Biochemist: The target is a bacterial CDP-glycerol--glycerophosphate glycerophosphotransferase: MKYYLIVLIRNALKIFFVFPIQKNRIIFNAYNGKQYGCNQKYIYEYLEDYSNKLDLIWAFESTEKFHFDAPIKKVRYKSLKYIYYVLTANIVVENSESWSIIPKRKGQTVINTWHGGGSYKKVGTSRKDGSSFNAKNVRDKNRRVDLYLSSSKAFSSQTLHESFDYLGEIMEKGMPRNDILVNGNESLAQQVKNNLNIANKKVVLIAPTFRNVTDFALERFNFDLLLDTLEAKMKGSWVILYRSHYYETSKVNDPRIIDVSNYPDMQELLLASDVLITDFSSCMWDFSLSYKPVFLLSTDIAEYQEKEREFYTDPSSWPYSLALTFDKLIQNISDFNDEDYQQKLVSHHKDLQSFESGEATKSIGEYILRKTIREGIHK

The starting binder is: DYDIDDDFTIDDLIELALEKDEDFKKWLKKEFKKFKKVLKKDPSEEAVFKNMKEFVAKVKEKANQ

In silico complex, binder last:
């Protein structure tokens, strides 16, 4: 019933096709309007040099939440005003499944960057849900997409073709948000550390994605032992950045542990970090592009044993050591061999056929400029 | 100065359509038809945003009856 109401409303919204598409209009949203971030941020910032010729619009769930030095044209995501802008834009840039209410309009270019890197966890029709409605819903949510960005041939094949049933155009040039990890940026990394008051520290970022098991594991975390182990193995003076938006209400009174759950740009945290500890998050792909160590921790032994088929490949084939307990994590850090890790990373990126070159932002930015203000330049 | 548009979403409209009685749904369908006619008459951005504000105000008023 709700699906048929959505289709009815979608058809009714085609009345907005009476308004012409504005060739210079580009509308962005990240995570359905929840953030100024991800690939969208990096694409937008590339295009700002042309802001006198472009109509650049951001859609947010809360237009007052984000503050900018320069004026930015904003609209509330899912408002009637948003419907007008999203249906009159020449270019739409999204990173999640499209809002199913929006009709497809000929003459627009809808770019989906997705929000995961690599091709590890199964998504879309590859999930264990065998419902034909789920598969139909996935295809419906991708019906508007004219161009996907891709981080690797494995991502193109497994995530886009197999899981999303996407057969349209793919730009195999990497992810704009990852250019800073591929190229490095020492000045920006130092800026991030200065803003966090951790200048001259080495950084371990703990970024869990699943809280129920992680909450239990975090209560057993011996932060002194973790920091001592990192100092002994990798030298330097260390701090922990802890990032969890939905599950962590830590009252840790230790200046070596900093809650960065509200830090706006995850890629900047990764850039400033020397080690990543995470559970099966796509940020392990992103961080691997900096060639720095990733350690996996998953404390839900039942989920690990019964749900491993939730990945396109066996986690044991990944370059990242997996720990099912905190003690094993400490052992994995203590036994870490960087030369072996570097070789495994090079092989891993080659096996997945990575497209991450550090030029992703330029590639998609120039594509957008050709379709808006430079039409015909490269024909 | 389209404050009403900023506070009201299509999801809010859908929720009202699912919650309210059949008379509200019939009324909403008629008001949307009127809204569509007005959009076709004057497609300028200024007129579009003015008419959206008026439509939202009517929906909010009716929902409170």
């Amino acid at each position: 019933m709700k699906y048929y109401l959505i289709v009815l409303i979608r058809n009714a919204l085609k009345i907005f096709f009476v308004f012409p598409i504005q060739k210079n209009r580009i509308i962005f949203n990240a995570y359905n309007g929840k953030q100024y971030g991800c690939n969208q941020k990096y694409i937008y910032e590339y295009l700002e040099d042309y802001s006198n010729k472009l109509d650049l619009i951001w859609a947010f769930e809360s237009t007052e939440k984000f503050h900018f030095d320069a004026p930015i044209k904003k609209v509330r995501y899912k408002s009637l005003k948003y419907i007008y802008y999203v249906l009159t834009a020449n270019i739409v840039v999204e990173n999640s499944e499209s809002w199913s209410i929006i009709p497809k309009r000929k003459g627009q270019t809808v770019i989906n960057t997705w929000h995961g890197g690599g091709s590890y966890k199964k998504v879309g029709t590859s999930r264990k849900d065998g419902s034909s409605f789920n598969a139909k819903n996935v295809r419906d949510k991708n019906r508007r997409v004219d161009l996907y960005l891709s981080s690797s041939k494995a991502f193109s094949s497994q995530t886009l073709h197999e899981s999303f049933d996407y057969l349209g155009e793919i730009m195999e040039k990497g992810m704009p948000r990852n250019d800073i990890l591929v190229n490095g940026n020492e000045s920006l990394a130092q800026q991030v550390k200065n803003n966090l008051n951790i200048a001259n520290k080495k950084v371990v970022l703990i970024a869990p994605t699943f809280r129920n098991v992680t909450d239990f594991a975090l209560e057993r975390f011996n932060f002194d032992l973790l920091l001592d182990t990192l100092e002994a193995k990798m030298k330097g003076s260390w701090v922990i950045l802890y990032r969890s938006h939905y599950y962590e209400t830590s009252k840790v009174n230790d200046p070596r542990i900093i809650d960065v759950s509200n830090y706006p740009d995850m890629q900047e945290l990764l850039l400033a970090s020397d080690v990543l500890i995470t559970d099966f998050s796509s940020c392990m792909w992103d961080f691997s592009l900096s060639y720095k160590p990733v350690f996996l921790l998953s404390t839900d032994i039942a989920e690990y044993q019964e749900k491993e088929r939730e990945f396109y490949t066996d986690p044991s084939s990944w370059p990242y050591s997996l720990a099912l307990t905190f003690d094993k994590l400490i052992q994995n850090i203590s036994d870490f061999n960087d030369e072996d890790y570097q070789q495994k990373l090079v092989s891993h990126h080659k096996d997945l056929q990575s497209f991450e070159s550090g030029e992703a932002t330029k590639s998609i930015g120039e594509y957008i400029l050709r379709k808006t203000i430079r039409e015909g330049i490269h024909k | 100065d389209y404050d009403i548009d900023d506070d009201f979403t299509i999801d809010d409209l859908i929720e009202l359509a699912l919650e309210k009685d059949e008379d509200f749904k019939k009324w909403l369908k008629k008001e949307f038809k009127k809204f569509k006619k007005v959009l076709k008459k004057d497609p300028s951005e200024e007129a579009v945003f003015k008419n959206m504000k008026e439509f939202v105000a009517k929906v909010k008023e009716k929902a409170n009856q």

Structural biologist: All the structures and binding outcomes here are computed predictions, not experimental measurements.

Biochemist: What does L39F/E45D do to the binder? L39, in helix 2, rests on the target's F16 and F19. E45, in helix 3, makes a salt bridge to target R25 and a hydrogen bond to Y84.

Structural biologist: Predicted binding is much weaker. F39 loses target F16. D45 keeps R25 and Y84 and adds a hydrogen bond to Q22, but sits near the target's D55. Charge repulsion or a poorly fitting ring could be responsible.

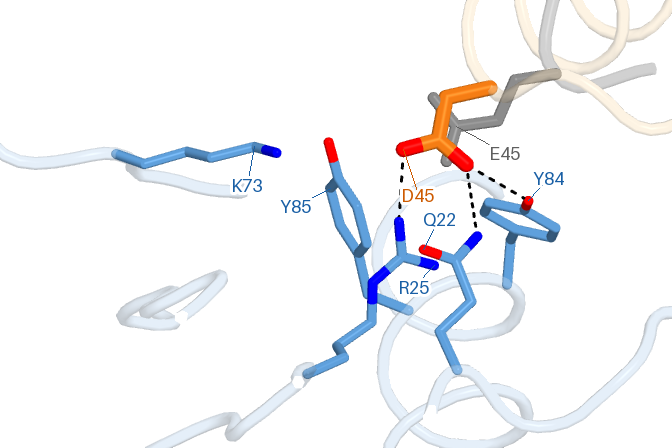
E45D beside target Q22, R25, Y84 and Y85, with the old side chain gray, the new one orange and target residues blue. Here and below, any dashes link polar atoms that lie close in one sampled model; the text follows the consensus of the predictions, so the two can differ.

Biochemist: And K40L/E45S/F49Y? Besides E45, that changes K40, on target I15, and F49, against target K81, Y84 and Y85.

Structural biologist: It comes out far behind in the prediction, with no reliable placement to read contacts from. Serine cannot form the salt bridge, which may contribute.

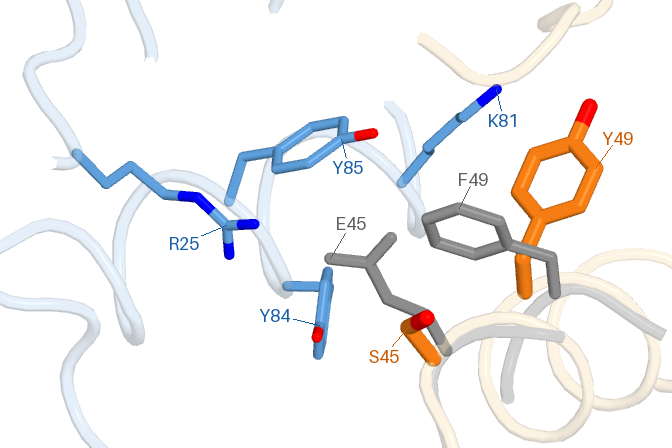
E45S and F49Y overlaid on the parent's pose, with target R25, K81, Y84 and Y85.

Biochemist: In E15K/K34E/L39M, only L39 starts with steady target contacts.

Structural biologist: Predicted binding is about the same, so the parent stays. Neither reversed charge engages the target, and M39 keeps target F16 and F19. Flexible, hydrophobic methionine seems a fair substitute for leucine.

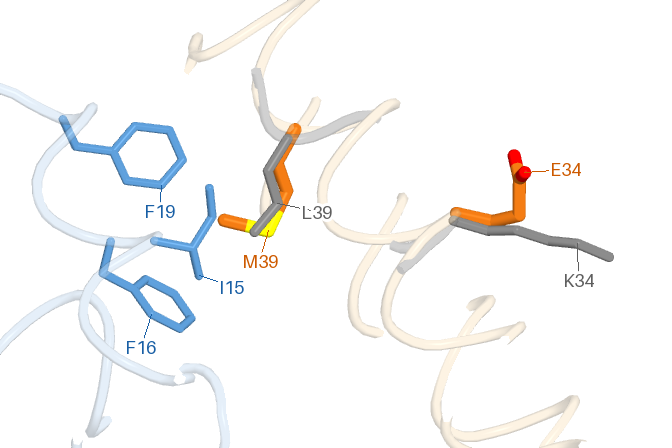
L39M and K34E, with target I15, F16 and F19.

Biochemist: What about K25L/K40I, both in helix 2? K25 has no lasting contact, while K40 lies on target I15.

Structural biologist: This mutant is more likely to bind, by the model, and becomes the parent. I40 stays on target I15 and L25 grazes L5, while binder A17 gains target L5 and binder L18 gains K2. Nonpolar side chains probably suit this greasy target helix better than lysines, though I can't divide the credit.

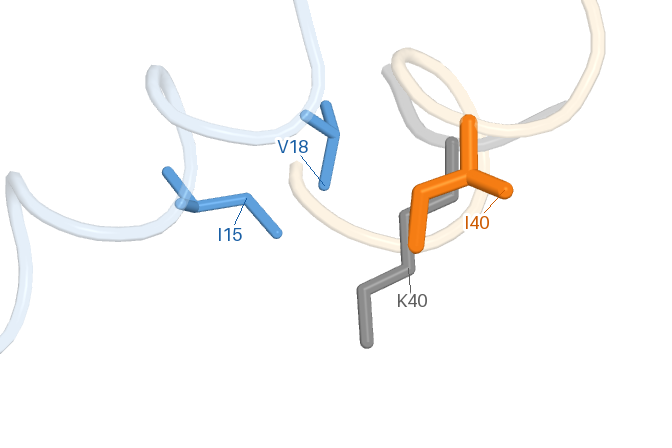
K40I with target I15 and V18.

Biochemist: A17E/E45A/F55L alters A17's contact with target L5, E45's with R25 and Y84, and F55's with L80.

Structural biologist: The combination is expected to hurt badly, and the model finds no trustworthy pose. It removes the salt bridge, puts a charge by a leucine and shrinks a hydrophobic side chain; any of these could matter.

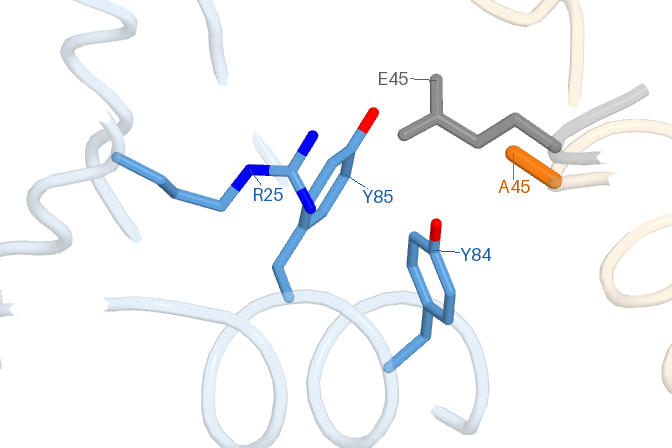
E45A overlaid on the parent's pose, with target R25, Y84 and Y85.

Biochemist: D1S/F8Y is in the binder's N-terminal loop. D1 brushes target K73, K74 and K81, and F8 brushes R76, S79 and L80.

Structural biologist: It falls far behind in the prediction. S1 holds no steady contact, Y8 slips from target R76, and binder A17 and F55 lose their packing, though other contacts appear. Losing an acid near lysines may matter, but such light contacts hardly explain the drop.

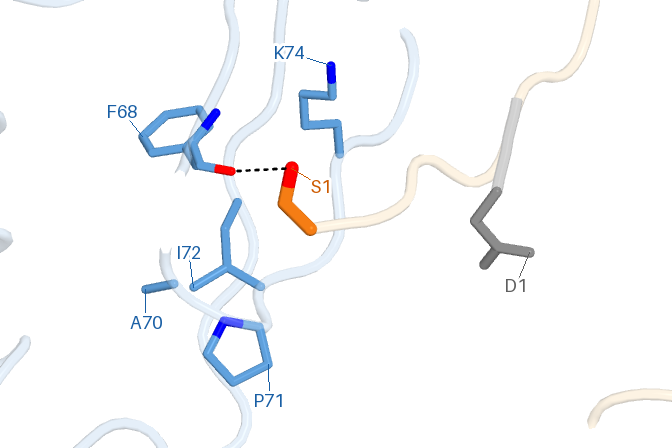
D1S with the parent laid onto the new pose, showing target F68, A70, P71, I72 and K74.

Biochemist: How does T9D/L25K/E61Y fare? T9 leans on target K78, L25 grazes L5, and E61 has no regular partner.

Structural biologist: It is much less likely to bind, by the model. D9 only skims target R76, and neither K25 nor Y61 settles on the target. Binder I10 loses its backbone hydrogen bond to target K78, so T9 may help position that stretch, although restoring K25 could also cost something.

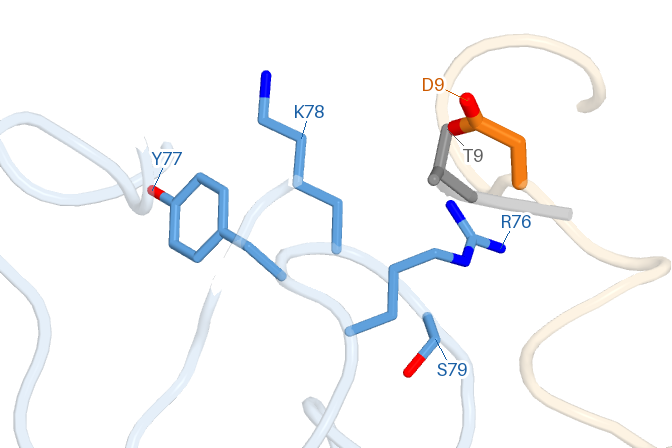
T9D with target R76, Y77, K78 and S79.

Biochemist: Consider D1N/D6S/F49Y. D1 is near the target's lysines, D6 lightly meets R76, S79 and L80, and F49 sits against K81, Y84 and Y85.

Structural biologist: Predicted binding is far weaker. N1 loses contact, S6 just reaches target S79, and Y49 keeps only K81. Binder E45's hydrogen bond to target Y84 also goes. Both the lost acids and the displaced ring are suspects.

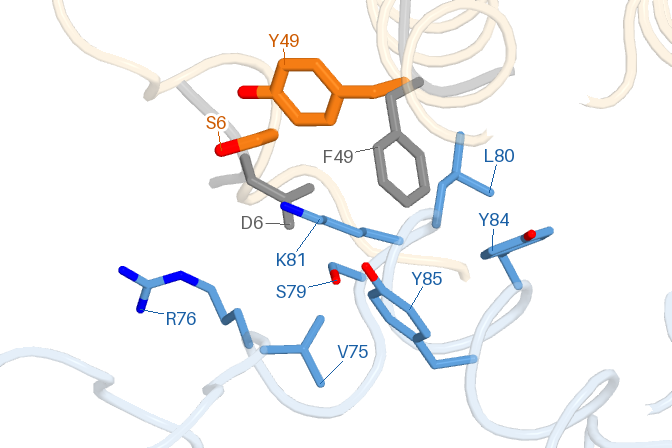
F49Y and D6S, with target R76, S79, K81, Y84 and Y85.

Biochemist: And Y2E/M52L? Y2 touches target T63, while M52, in helix 3, contacts F16 and L80.

Structural biologist: The prediction is essentially level, and the parent is kept. E2 skims target K73 and K81, and L52 retains F16 and L80. Binder V56 gains target L80 while binder L39 loses F16. Either hydrophobic side chain appears adequate at 52.

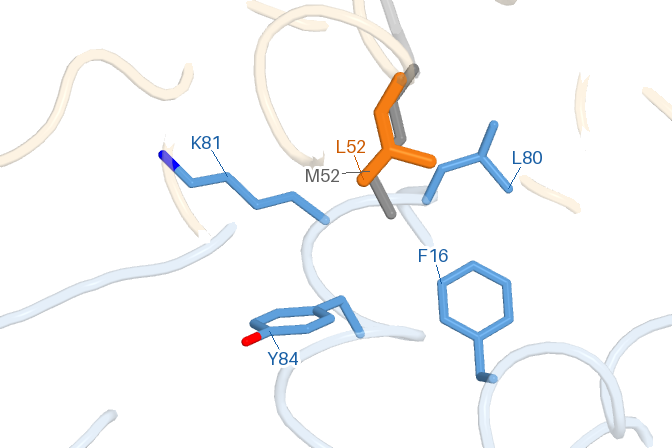
M52L with target F16, L80, K81 and Y84.

Biochemist: Y2F/I10S/A17V changes Y2, on target T63, and A17, on L5. I10, in helix 1, bonds to target K78 through the backbone and nestles among L80, I83, W99 and I101.

Structural biologist: That is expected to hurt a great deal. S10 keeps only target W99, F2 leaves T63, and V17 scarcely meets L5. Small, polar serine probably cannot fill I10's hydrophobic site, though it isn't tested alone.

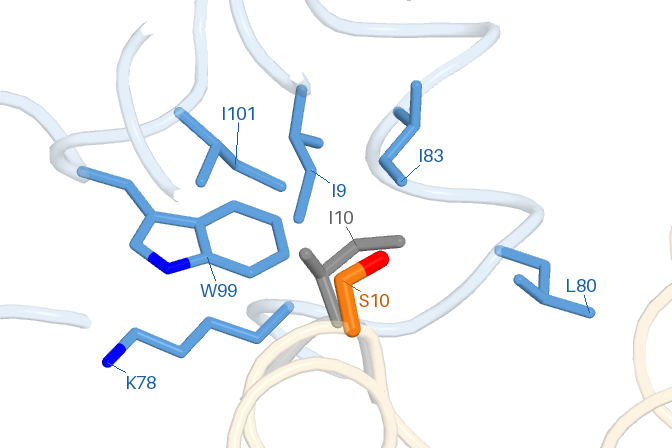
I10S with target I9, K78, L80, I83, W99 and I101.

Biochemist: K36S/F49Y pairs K36, on target I15, with F49, on target K81, Y84 and Y85.

Structural biologist: By the model, it is far less likely to bind. S36 still touches target I15, but Y49 again loses both tyrosines, and binder E45's hydrogen bond moves from target Y84 to Y85. Every F49Y mutant so far trails badly, suggesting that the extra hydroxyl doesn't fit, although other mutations always accompany it.

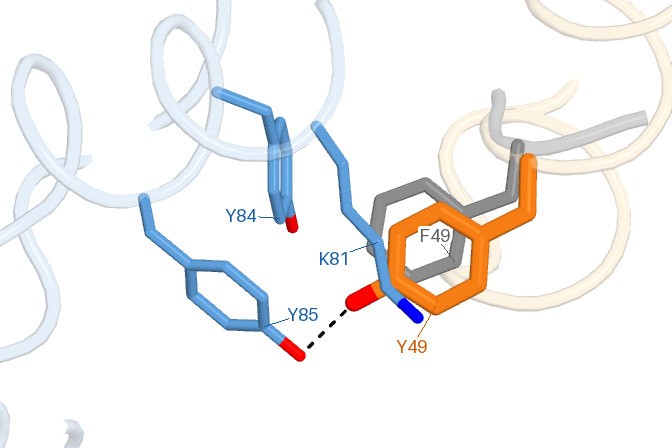
F49Y with target K81, Y84 and Y85.

Biochemist: What happens with P43N/E45H? P43, in the loop before helix 3, lies on target F19, and E45 holds R25 and Y84.

Structural biologist: Much weaker binding is predicted. N43 still touches target F19, but H45 loses the salt bridge and hydrogen bond, only brushing Y84 and Y85. With aspartate, serine and alanine also in losing mutants, I infer that both glutamate's charge and its length matter.

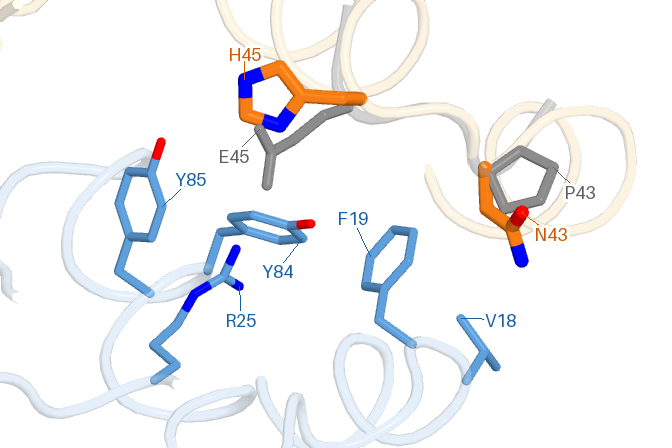
E45H and P43N, with target F19, R25, Y84 and Y85.

Biochemist: In D6E/L18E/K29L, D6 starts out grazing target R76, S79 and L80. L18 lies on target K2 and L5, and K29 has no steady partner.

Structural biologist: This one comes out ahead in the prediction and is the new parent. E6 rests on target R76 with a backbone hydrogen bond, and binder D7 gains a salt bridge to that arginine. E18 keeps target K2 and L5, and L29 skims L8 and A12. Binder L25 settles on target L5, and binder F32 adds L13. Better charge matching and wider hydrophobic cover may both contribute.

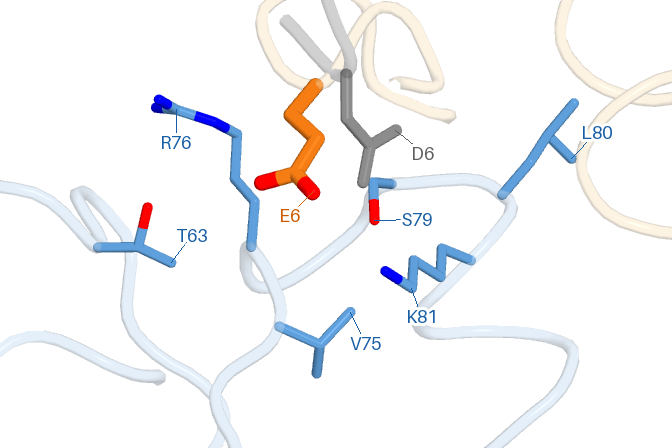
D6E with target V75, R76, S79, L80 and K81.

Biochemist: And I4W/F32L? I4 makes no stable contact, while F32, in helix 2, covers target A12 and L13.

Structural biologist: Predicted binding is weaker, so the parent stands. W4 finds target K81, but L32 loses steady contact, and binder D7's salt bridge disappears. Leucine is probably too short to replace the ring, and the loop's new contacts don't seem to compensate.

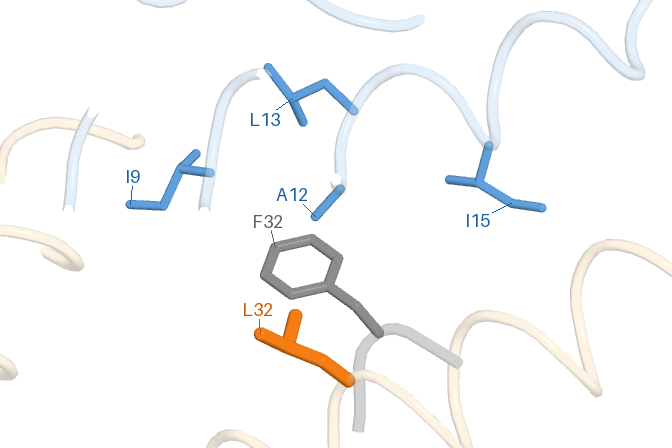
F32L with target I9, A12, L13 and I15.

Biochemist: Which design is best overall?

Structural biologist: The one carrying D6E/L18E/K25L/K29L/K40I, which has a confidently modelled interface and stronger predicted binding than the start: DYDIDEDFTIDDLIELAEEKDEDFLKWLLKEFKKFKKVLIKDPSEEAVFKNMKEFVAKVKEKANQ

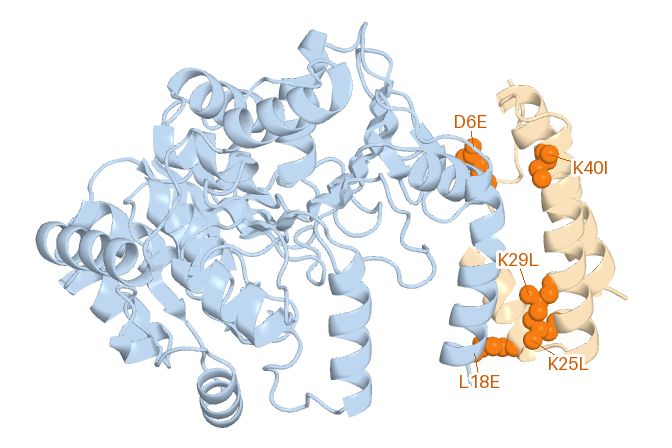
The whole final complex, with the target pale blue, the binder pale orange and side chains changed from the start as orange spheres.

Biochemist: So what does this target want from a binder?

Structural biologist: The predictions favor broad hydrophobic cover flanked by acids, though every mutation was judged in combination. Binder I10 fills the site at target L80, I83, W99 and I101, with T9 beside its backbone bond to K78. Binder L25, F32, L39 and I40 follow the target's nonpolar stretch from L5 to F19, and binder F49 meets target Y84 and Y85. Leucine or methionine seems acceptable at 39 and 52.

For charge, they favor binder E45 against target R25 and Y84, and an acidic loop, including E6 and D7, by target R76. They argue against replacing E45, adding a hydroxyl to F49, shrinking I10 or F32, and stripping acids from that loop.